# Recognition of Sporulation Initiation Phosphotransferase F by a Helical Minibinder

The target is sporulation initiation phosphotransferase F, a protein of the relay that triggers spore formation in Bacilli.

Target sequence: MKGKVLIVDDQFGIRILLNEVLQKEGYDTYQAANGVHALEIVTKYSPDLVLLDMKIPGMDGIEILKRMKVIDPDIRVIIMTAYGELDMIQEAKELGALTHFAKPFDIDDIRAAVKKYIPISTN

Starting binder, 65 residues: DNSSEDEELAEFLERFIRENREELKEAERRGDEEKAEEVEEVLEILRHNFERLREKMRRRAAANQ

In silico complex, binder last:
């Protein structure tokens, strides 16, 4: 297995799509529908990268990002946003988010970003 | 090579689009507007990516002629 990716999105169909794509690339994948479950997965499984949807109802995405970094300071986070969320993107970047994607996203761009930020360990 | 992976992904997207269309019909039949809206958003992403993948595969086929 090449690395652990946590997918955080309240939409079942988006989680299934990203899971299919990333598992096919050889990653070990985890899914969470909300921030509380996401933090539990970070604590229990220590994913190498998180795809974090910032538009989950009832969730403060910036607060979840902060808590993830407290649990695991080395965790890599890519956020997904709506268009026009410049202040949120800036704040997430200040907290260490690696990059962002607006929805609707391109699968090829997701593949490339995950490959870029999760180093492949080979011997 | 990417061609086998693109074909498998195209098959997955096609099936998942069909499944979500059925889910949309079901949600509409029972009057579940919130679920219908969620499924429509998923379908938009799936169709967007399916169209891009189909175009990529057409360009590859044309380059091989």

The site combines a helical surface bearing the target's Gly13, Ile14, Ile16 and Leu17 with a neighboring stretch formed by its Pro104, Phe105 and Ile107. Polar residues, including Gln11, Glu20, Lys24 and Asp106, border this largely nonpolar patch, which the binder meets with two helices.

All structures and outcomes here are computed, not measured, with each effect judged by comparing predicted interfaces. Mutated residues always belong to the binder, and the partners they contact belong to the target. Each mutant is made from, and compared with, the best design so far.

## 1. Positions 12 and 56

With arginine in place of Phe12 and tyrosine in place of Lys56, the binder is predicted to bind far worse. No reliable pose emerges. Phe12 in the starting design lies against the target's Ile16, Leu17 and Glu20, while Lys56 sits near the like-charged Arg111. Putting a charge on the nonpolar patch may cost more than removing that repulsion saves.

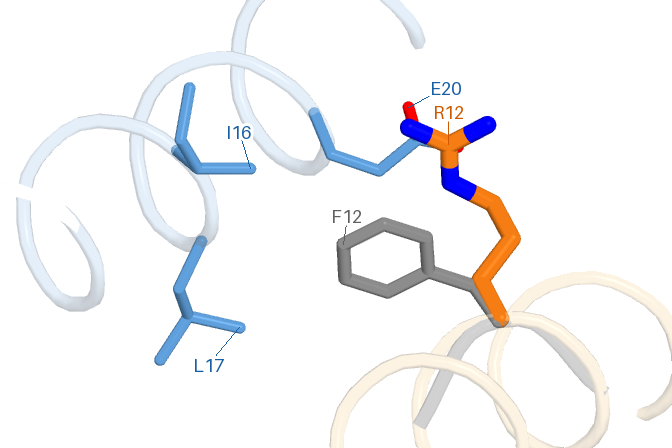
Arginine in place of Phe12, overlaid on the earlier pose, with the old side chain gray, the new one orange and the target's Ile16, Leu17 and Glu20 blue. These views use one predicted model apiece and draw its polar contacts as dashes; a bond that most other predictions lack is treated as absent in the text.

## 2. Positions 9, 45 and 46

Alanine in place of Leu9, glutamate in place of Ile45 and serine in place of Leu46 are predicted to destabilize the complex severely. The original side chains cover the target's Ile107, its Ile14, Pro104 and Phe105, and its Leu17, respectively. The mutant cannot be placed with confidence, plausibly because so much hydrophobic packing goes at once.

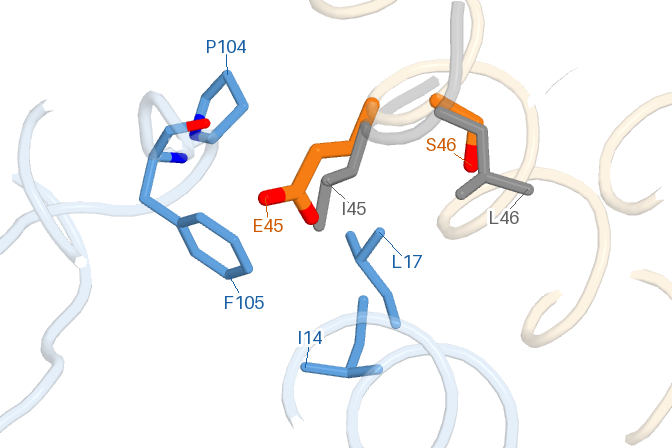
Glutamate in place of Ile45 and serine in place of Leu46, overlaid on the earlier pose near the target's Ile14, Leu17, Pro104 and Phe105.

## 3. Positions 42 and 45

Threonine in place of Val42, with valine in place of Ile45, is predicted to be advantageous. Threonine resembles valine in shape but carries a hydroxyl: it keeps the contact with Gly13, gives up Ile14 and hydrogen-bonds to Gln11. The smaller Val45 still reaches Ile14, Pro104 and Phe105, and the binder's Glu38 now rests against Gln11. A polar group may suit this edge of the patch, though neither mutation is tested alone. Both are carried forward in the new best design so far.

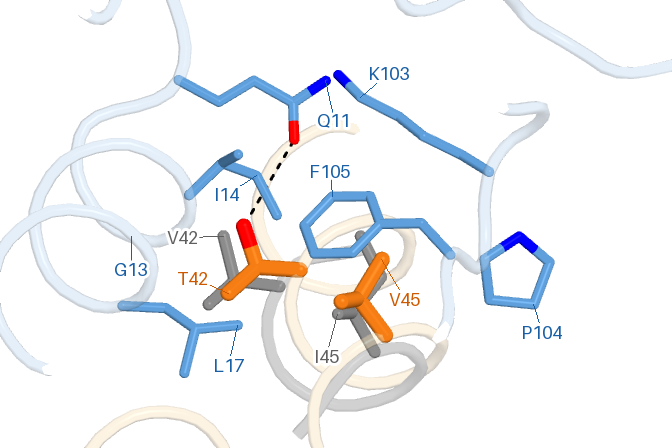
Threonine in place of Val42 and valine in place of Ile45, with the target's Gln11, Gly13, Ile14, Pro104 and Phe105.

## 4. Positions 2 and 42

For methionine in place of Asn2 and glutamine in place of Thr42, the predicted effect is strongly negative. Neither residue at loop position 2 makes a lasting contact. Gln42 trades threonine's hydrogen bond to Gln11 for one to the Gly13 backbone, and lies against Gln11 and Ile14. The binder's Glu41 loses its bond to Gln11 and its Leu46 leaves Leu17, but other contacts form, so the size of the decline is not readily explained.

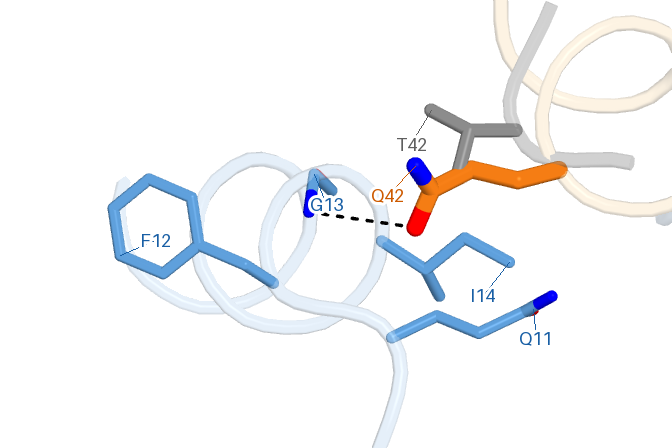
Glutamine in place of Thr42, beside the target's Gln11, Phe12, Gly13 and Ile14.

## 5. Positions 41 and 46

The mutant with glutamine in place of Glu41 and asparagine in place of Leu46 underperforms badly in silico. Gln41 preserves the hydrogen bond to Gln11, although the binder's Thr42 loses its own. Asn46 only grazes Leu17, which leucine covers. A short polar amide is a poor partner for a hydrocarbon side chain, making position 46 the likelier cause.

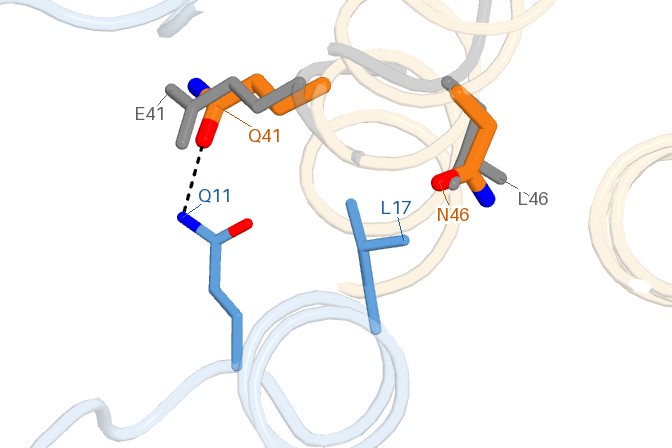
Glutamine in place of Glu41 and asparagine in place of Leu46, with the target's Gln11 and Leu17.

## 6. Positions 8 and 38

Aspartate in place of Glu8 and leucine in place of Glu38 give a mutant predicted to bind worse. The shorter acid still forms the salt bridge with Lys24, whereas Leu38 largely loses the contact that glutamate makes with Gln11. A nonpolar side chain may have little to offer this polar border.

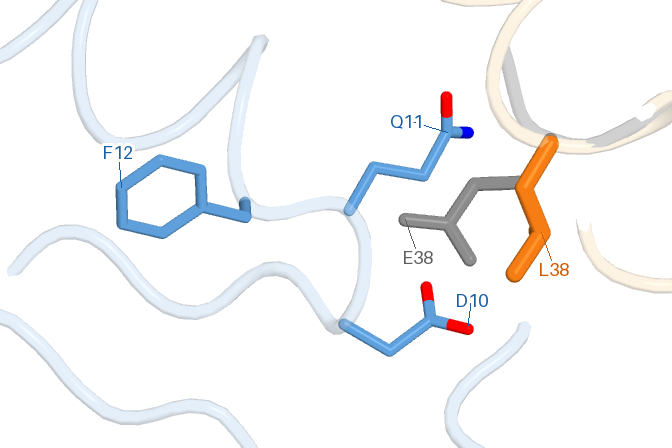
Leucine in place of Glu38, near the target's Asp10, Gln11 and Phe12.

## 7. Positions 45 and 49

Phenylalanine in place of both Val45 and Asn49 is predicted to be highly damaging. Both rings reach Leu17, and Phe45 keeps valine's partners. However, Asn49 hydrogen-bonds to the backbone of Phe105 and Ile107, and a phenyl ring can only lie against these residues. The binder's Phe12 also loses Leu17, and its Thr42 loses the bond to Gln11. Added bulk apparently fails to compensate for the missing hydrogen bonds.

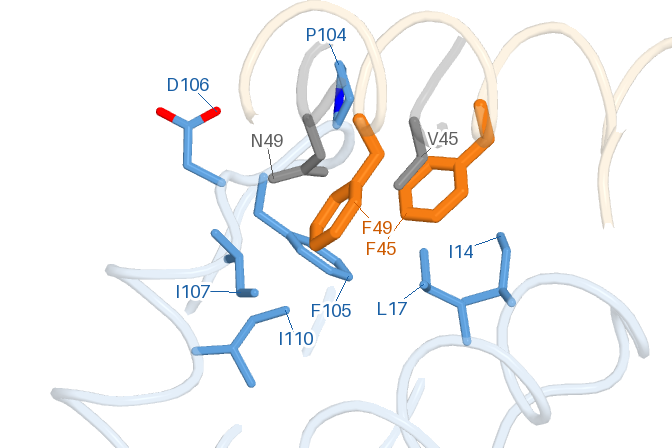
Phenylalanine in place of Val45 and Asn49, with the target's Ile14, Leu17, Pro104, Phe105 and Ile107.

## 8. Positions 16 and 42

With leucine in place of Phe16 and glutamine in place of Thr42, binding is predicted to be much worse. The Phe16 ring covers Gly13 and Ile16, while leucine merely brushes Gly13 and Leu17. Gln42 exchanges the bond to Gln11 for backbone bonds to the target's Phe12, Gly13 and Ile14, and the binder's Glu38 loses Gln11. These extra bonds bring no net benefit, and the contacts do not establish which mutation is responsible.

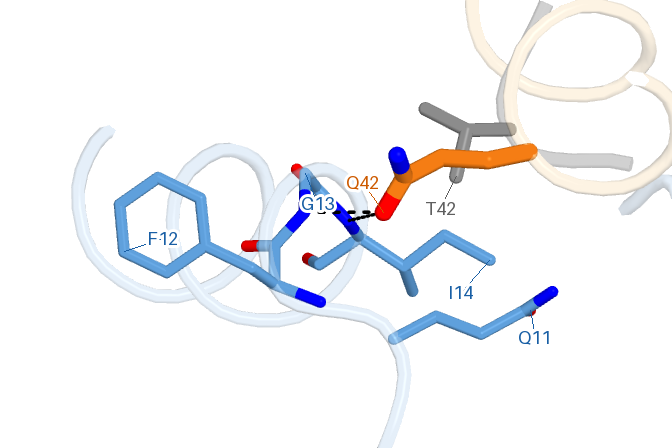
Glutamine in place of Thr42, with the target's residues Gln11 through Ile14.

## 9. Positions 6, 12 and 42

Asparagine in place of Asp6, methionine in place of Phe12 and serine in place of Thr42 have a strongly negative predicted effect. No trustworthy pose is found. Asp6 has no stable partner to lose, so suspicion falls on the other two. Flexible methionine may not reproduce the ring's fit against Ile16 and Leu17, and serine lacks threonine's methyl group beside Gly13.

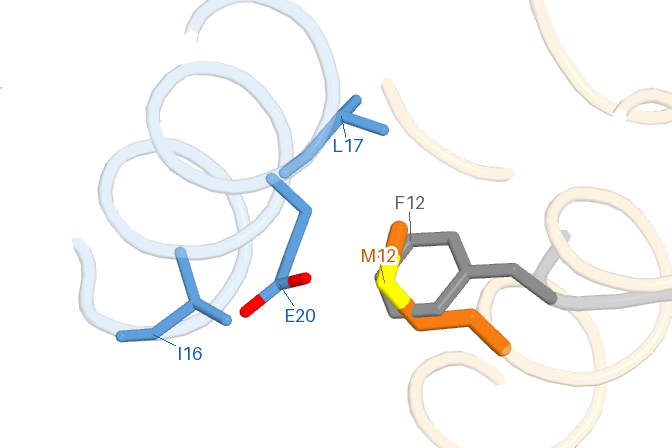
Methionine in place of Phe12, with the target's Ile16, Leu17 and Glu20.

## 10. Positions 8 and 52

Leucine in place of Glu8 and asparagine in place of Arg52 are predicted to destabilize the complex. The salt bridge from position 8 to Lys24 vanishes. Arg52 both lies along Asp106 and pairs with its charge, whereas Asn52 offers only a hydrogen bond. The result suggests that charge pairing at the rim matters, without separating the two bridges.

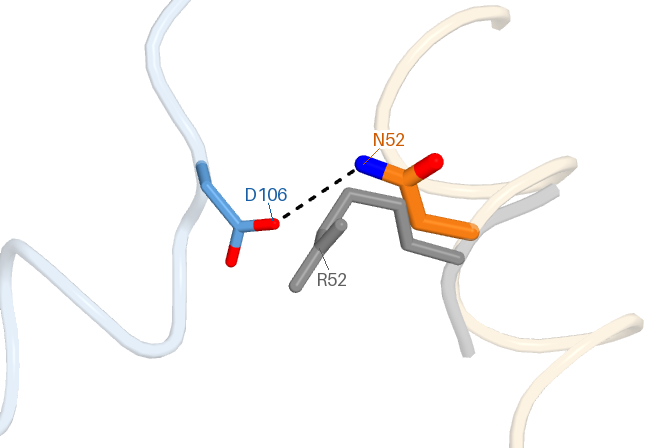
Asparagine in place of Arg52, beside the target's Asp106.

## 11. Positions 12 and 46

A mutant carrying histidine in place of Phe12 and tyrosine in place of Leu46 underperforms in silico. His12 hydrogen-bonds to Glu20 but abandons Ile16 and Leu17. Tyr46 keeps Leu17 and adds packing and a backbone hydrogen bond at Gly13, which the binder's Phe16 no longer touches. Lost hydrophobic cover at position 12 probably outweighs the new polar contacts.

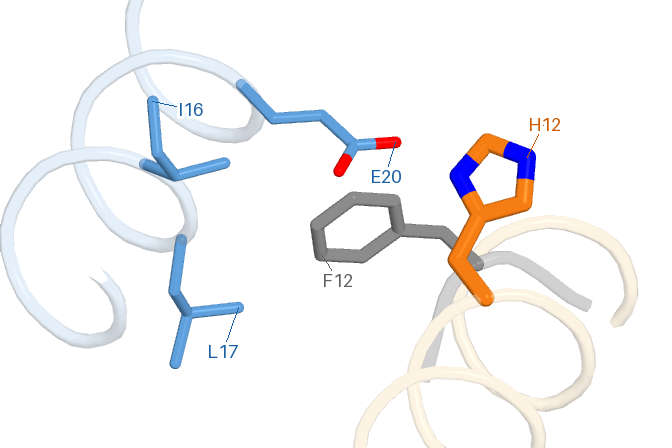
Histidine in place of Phe12, with the target's Ile16, Leu17 and Glu20.

## 12. Positions 16, 38 and 48

The predicted effect of asparagine in place of Phe16, threonine in place of Glu38 and leucine in place of His48 is negative. Thr38 and Leu48 retain their predecessors' contacts with Gln11 and Pro104, respectively. Asn16 keeps Ile16 but replaces ring packing on Gly13 with a backbone hydrogen bond. The binder's Glu41 also switches from Gln11 to a salt bridge with Lys55. Greater polarity at position 16 may contribute to the decline.

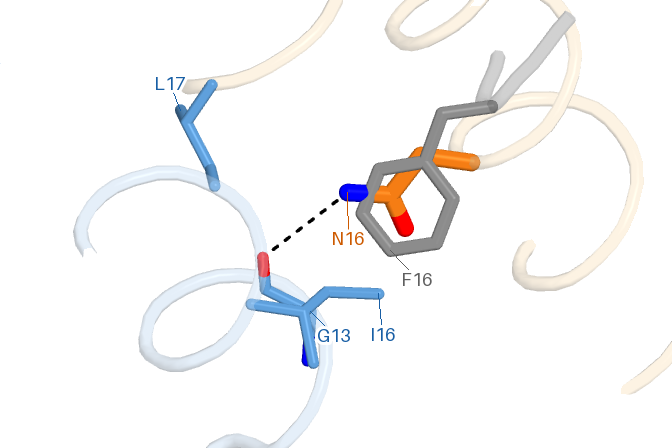
Asparagine in place of Phe16, with the target's Gly13, Ile16 and Leu17.

## 13. Positions 5, 41 and 49

With histidine in place of both Glu5 and Glu41, and phenylalanine in place of Asn49, the binder is predicted to bind worse. His5 turns a like-charge approach to Glu25 into a hydrogen bond, but His41 scarcely reaches Gln11, to which glutamate bonds. Phe49 adds packing on Ile14 and Leu17 while again forfeiting the backbone bonds, and the binder's Thr42 loses Gln11 and Gly13. Weakened polar anchoring along the second helix is a plausible cause.

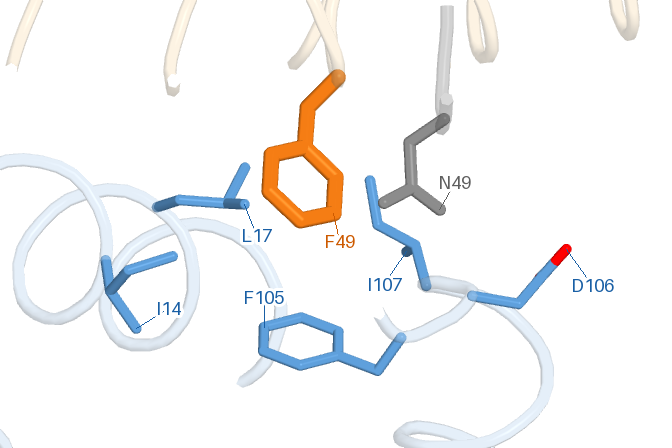
Phenylalanine in place of Asn49, with the target's Ile14, Leu17, Phe105 and Ile107.

## 14. Positions 42, 44 and 49

Tryptophan in place of both Thr42 and Asn49, with phenylalanine in place of Glu44, is predicted to be severely damaging. The mutant has no dependable pose. The original residues meet Gln11 and Gly13, the backbone of Phe105 and Ile107, and Pro104, respectively. Three large rings on one helix may crowd the interface while disrupting its hydrogen bonds.

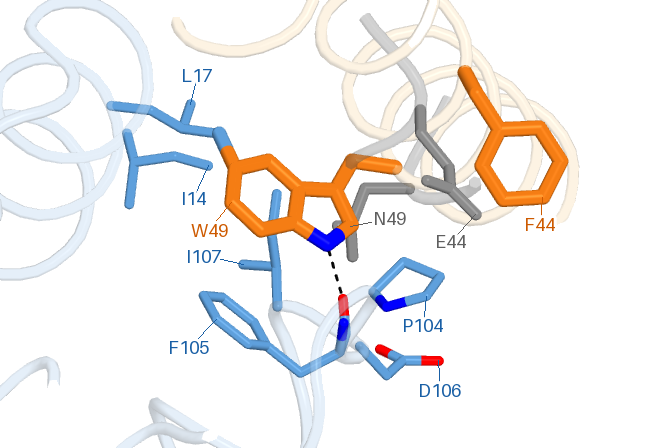
Tryptophan in place of Asn49 and phenylalanine in place of Glu44, with the target's Ile14, Leu17 and Pro104 through Ile107.

## 15. Positions 5, 12 and 42

Isoleucine in place of Glu5, valine in place of Phe12 and glutamine in place of Thr42 are predicted to destabilize the complex greatly. Without a credible pose, new contacts cannot be read. The mutations remove the like charge near Glu25 and threonine's hydroxyl beside Gln11, and valine is probably too short to span Ile16, Leu17 and Glu20 as phenylalanine does.

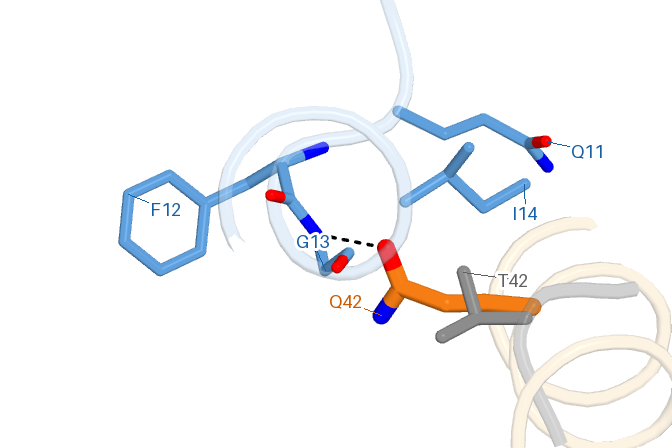
Glutamine in place of Thr42, near the target's Gln11, Phe12, Gly13 and Ile14.

## 16. Positions 5, 16 and 38

Isoleucine in place of Glu5, leucine in place of Phe16 and aspartate in place of Glu38 are predicted to be tolerated, with essentially no change. Ile5 removes the repulsion with Glu25 and rests on Lys24. Leu16 moves from the ring's partners, Gly13 and Ile16, to Leu17, while Asp38 leaves Gln11 and approaches the like-charged Asp10. The binder's Asp6 gains a salt bridge with Arg111. Gains and losses may cancel, and Leu16 is evidently acceptable in some combinations. The mutations are not carried forward.

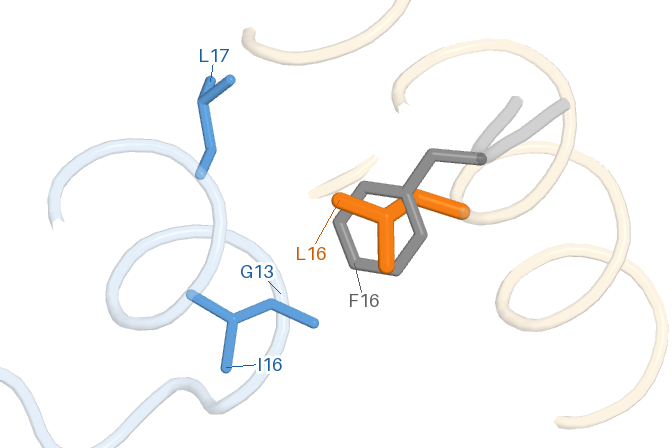
Leucine in place of Phe16, with the target's Gly13, Ile16 and Leu17.

## 17. Positions 20, 42 and 46

The mutant with tyrosine in place of Asn20, glutamine in place of Thr42 and phenylalanine in place of Leu46 outperforms the best design so far in silico. Unlike Asn20, Tyr20 reaches the target, hydrogen-bonding to the Gly13 backbone. Gln42 bonds there too, giving up threonine's bond to Gln11 but lying against Gln11 and Ile14. Phe46 covers Gly13 as well as Leu17.

Glycine has no side chain, so its backbone is open to both rings and polar groups, and the three residues may complement one another around it. Gln42 also appears in three mutants predicted to bind far worse, so its value seems to depend on its neighbors. All three mutations are retained.

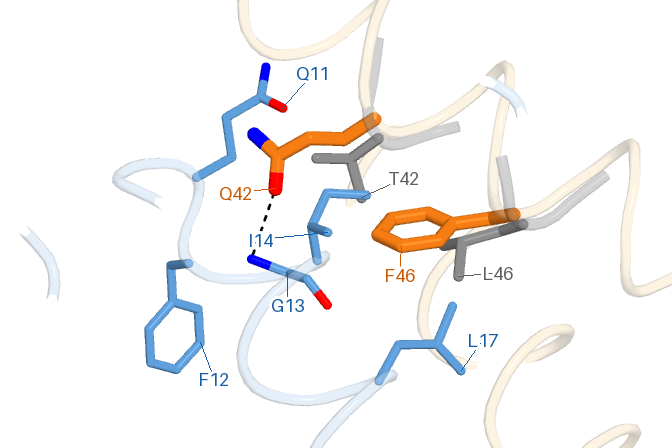
Glutamine in place of Thr42 and phenylalanine in place of Leu46, with the target's Gln11 through Ile14 and Leu17.

## What the predictions favor

Mutant 17 is the best design overall. It differs from the starting binder by Tyr20, Gln42, Val45 and Phe46, has a confidently modelled interface and is predicted to bind far better.

Final sequence: DNSSEDEELAEFLERFIREYREELKEAERRGDEEKAEEVEEQLEVFRHNFERLREKMRRRAAANQ

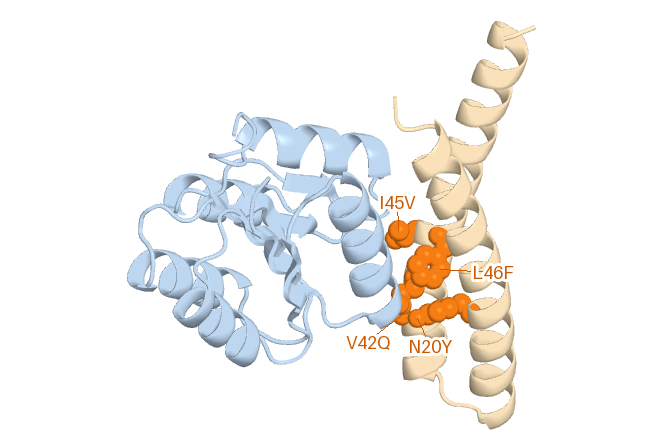
The whole final complex, with the target pale blue, the binder pale orange and side chains that differ from the start as orange spheres.

The predictions favor a hydrophobic center, with the binder's Phe12 over Ile16 and Leu17, its Phe46 over Gly13 and Leu17, and a compact Val45 against Ile14, Pro104 and Phe105. Position 16 is best kept nonpolar. Around this center they favor hydrogen bonds to exposed target backbone, from Asn49 to Phe105 and Ile107 and from Tyr20 and Gln42 to Gly13, with Gln42 favored only alongside Tyr20 and Phe46. At the rim, the binder's Glu8 and Arg52 pair with Lys24 and Asp106, and its Glu41 bonds to Gln11.

The changes to avoid are replacing the binder's Phe12, placing a small polar residue at position 46, putting a large ring at position 49 and removing both rim salt bridges together. Because every mutant combines mutations, each of these preferences remains an inference.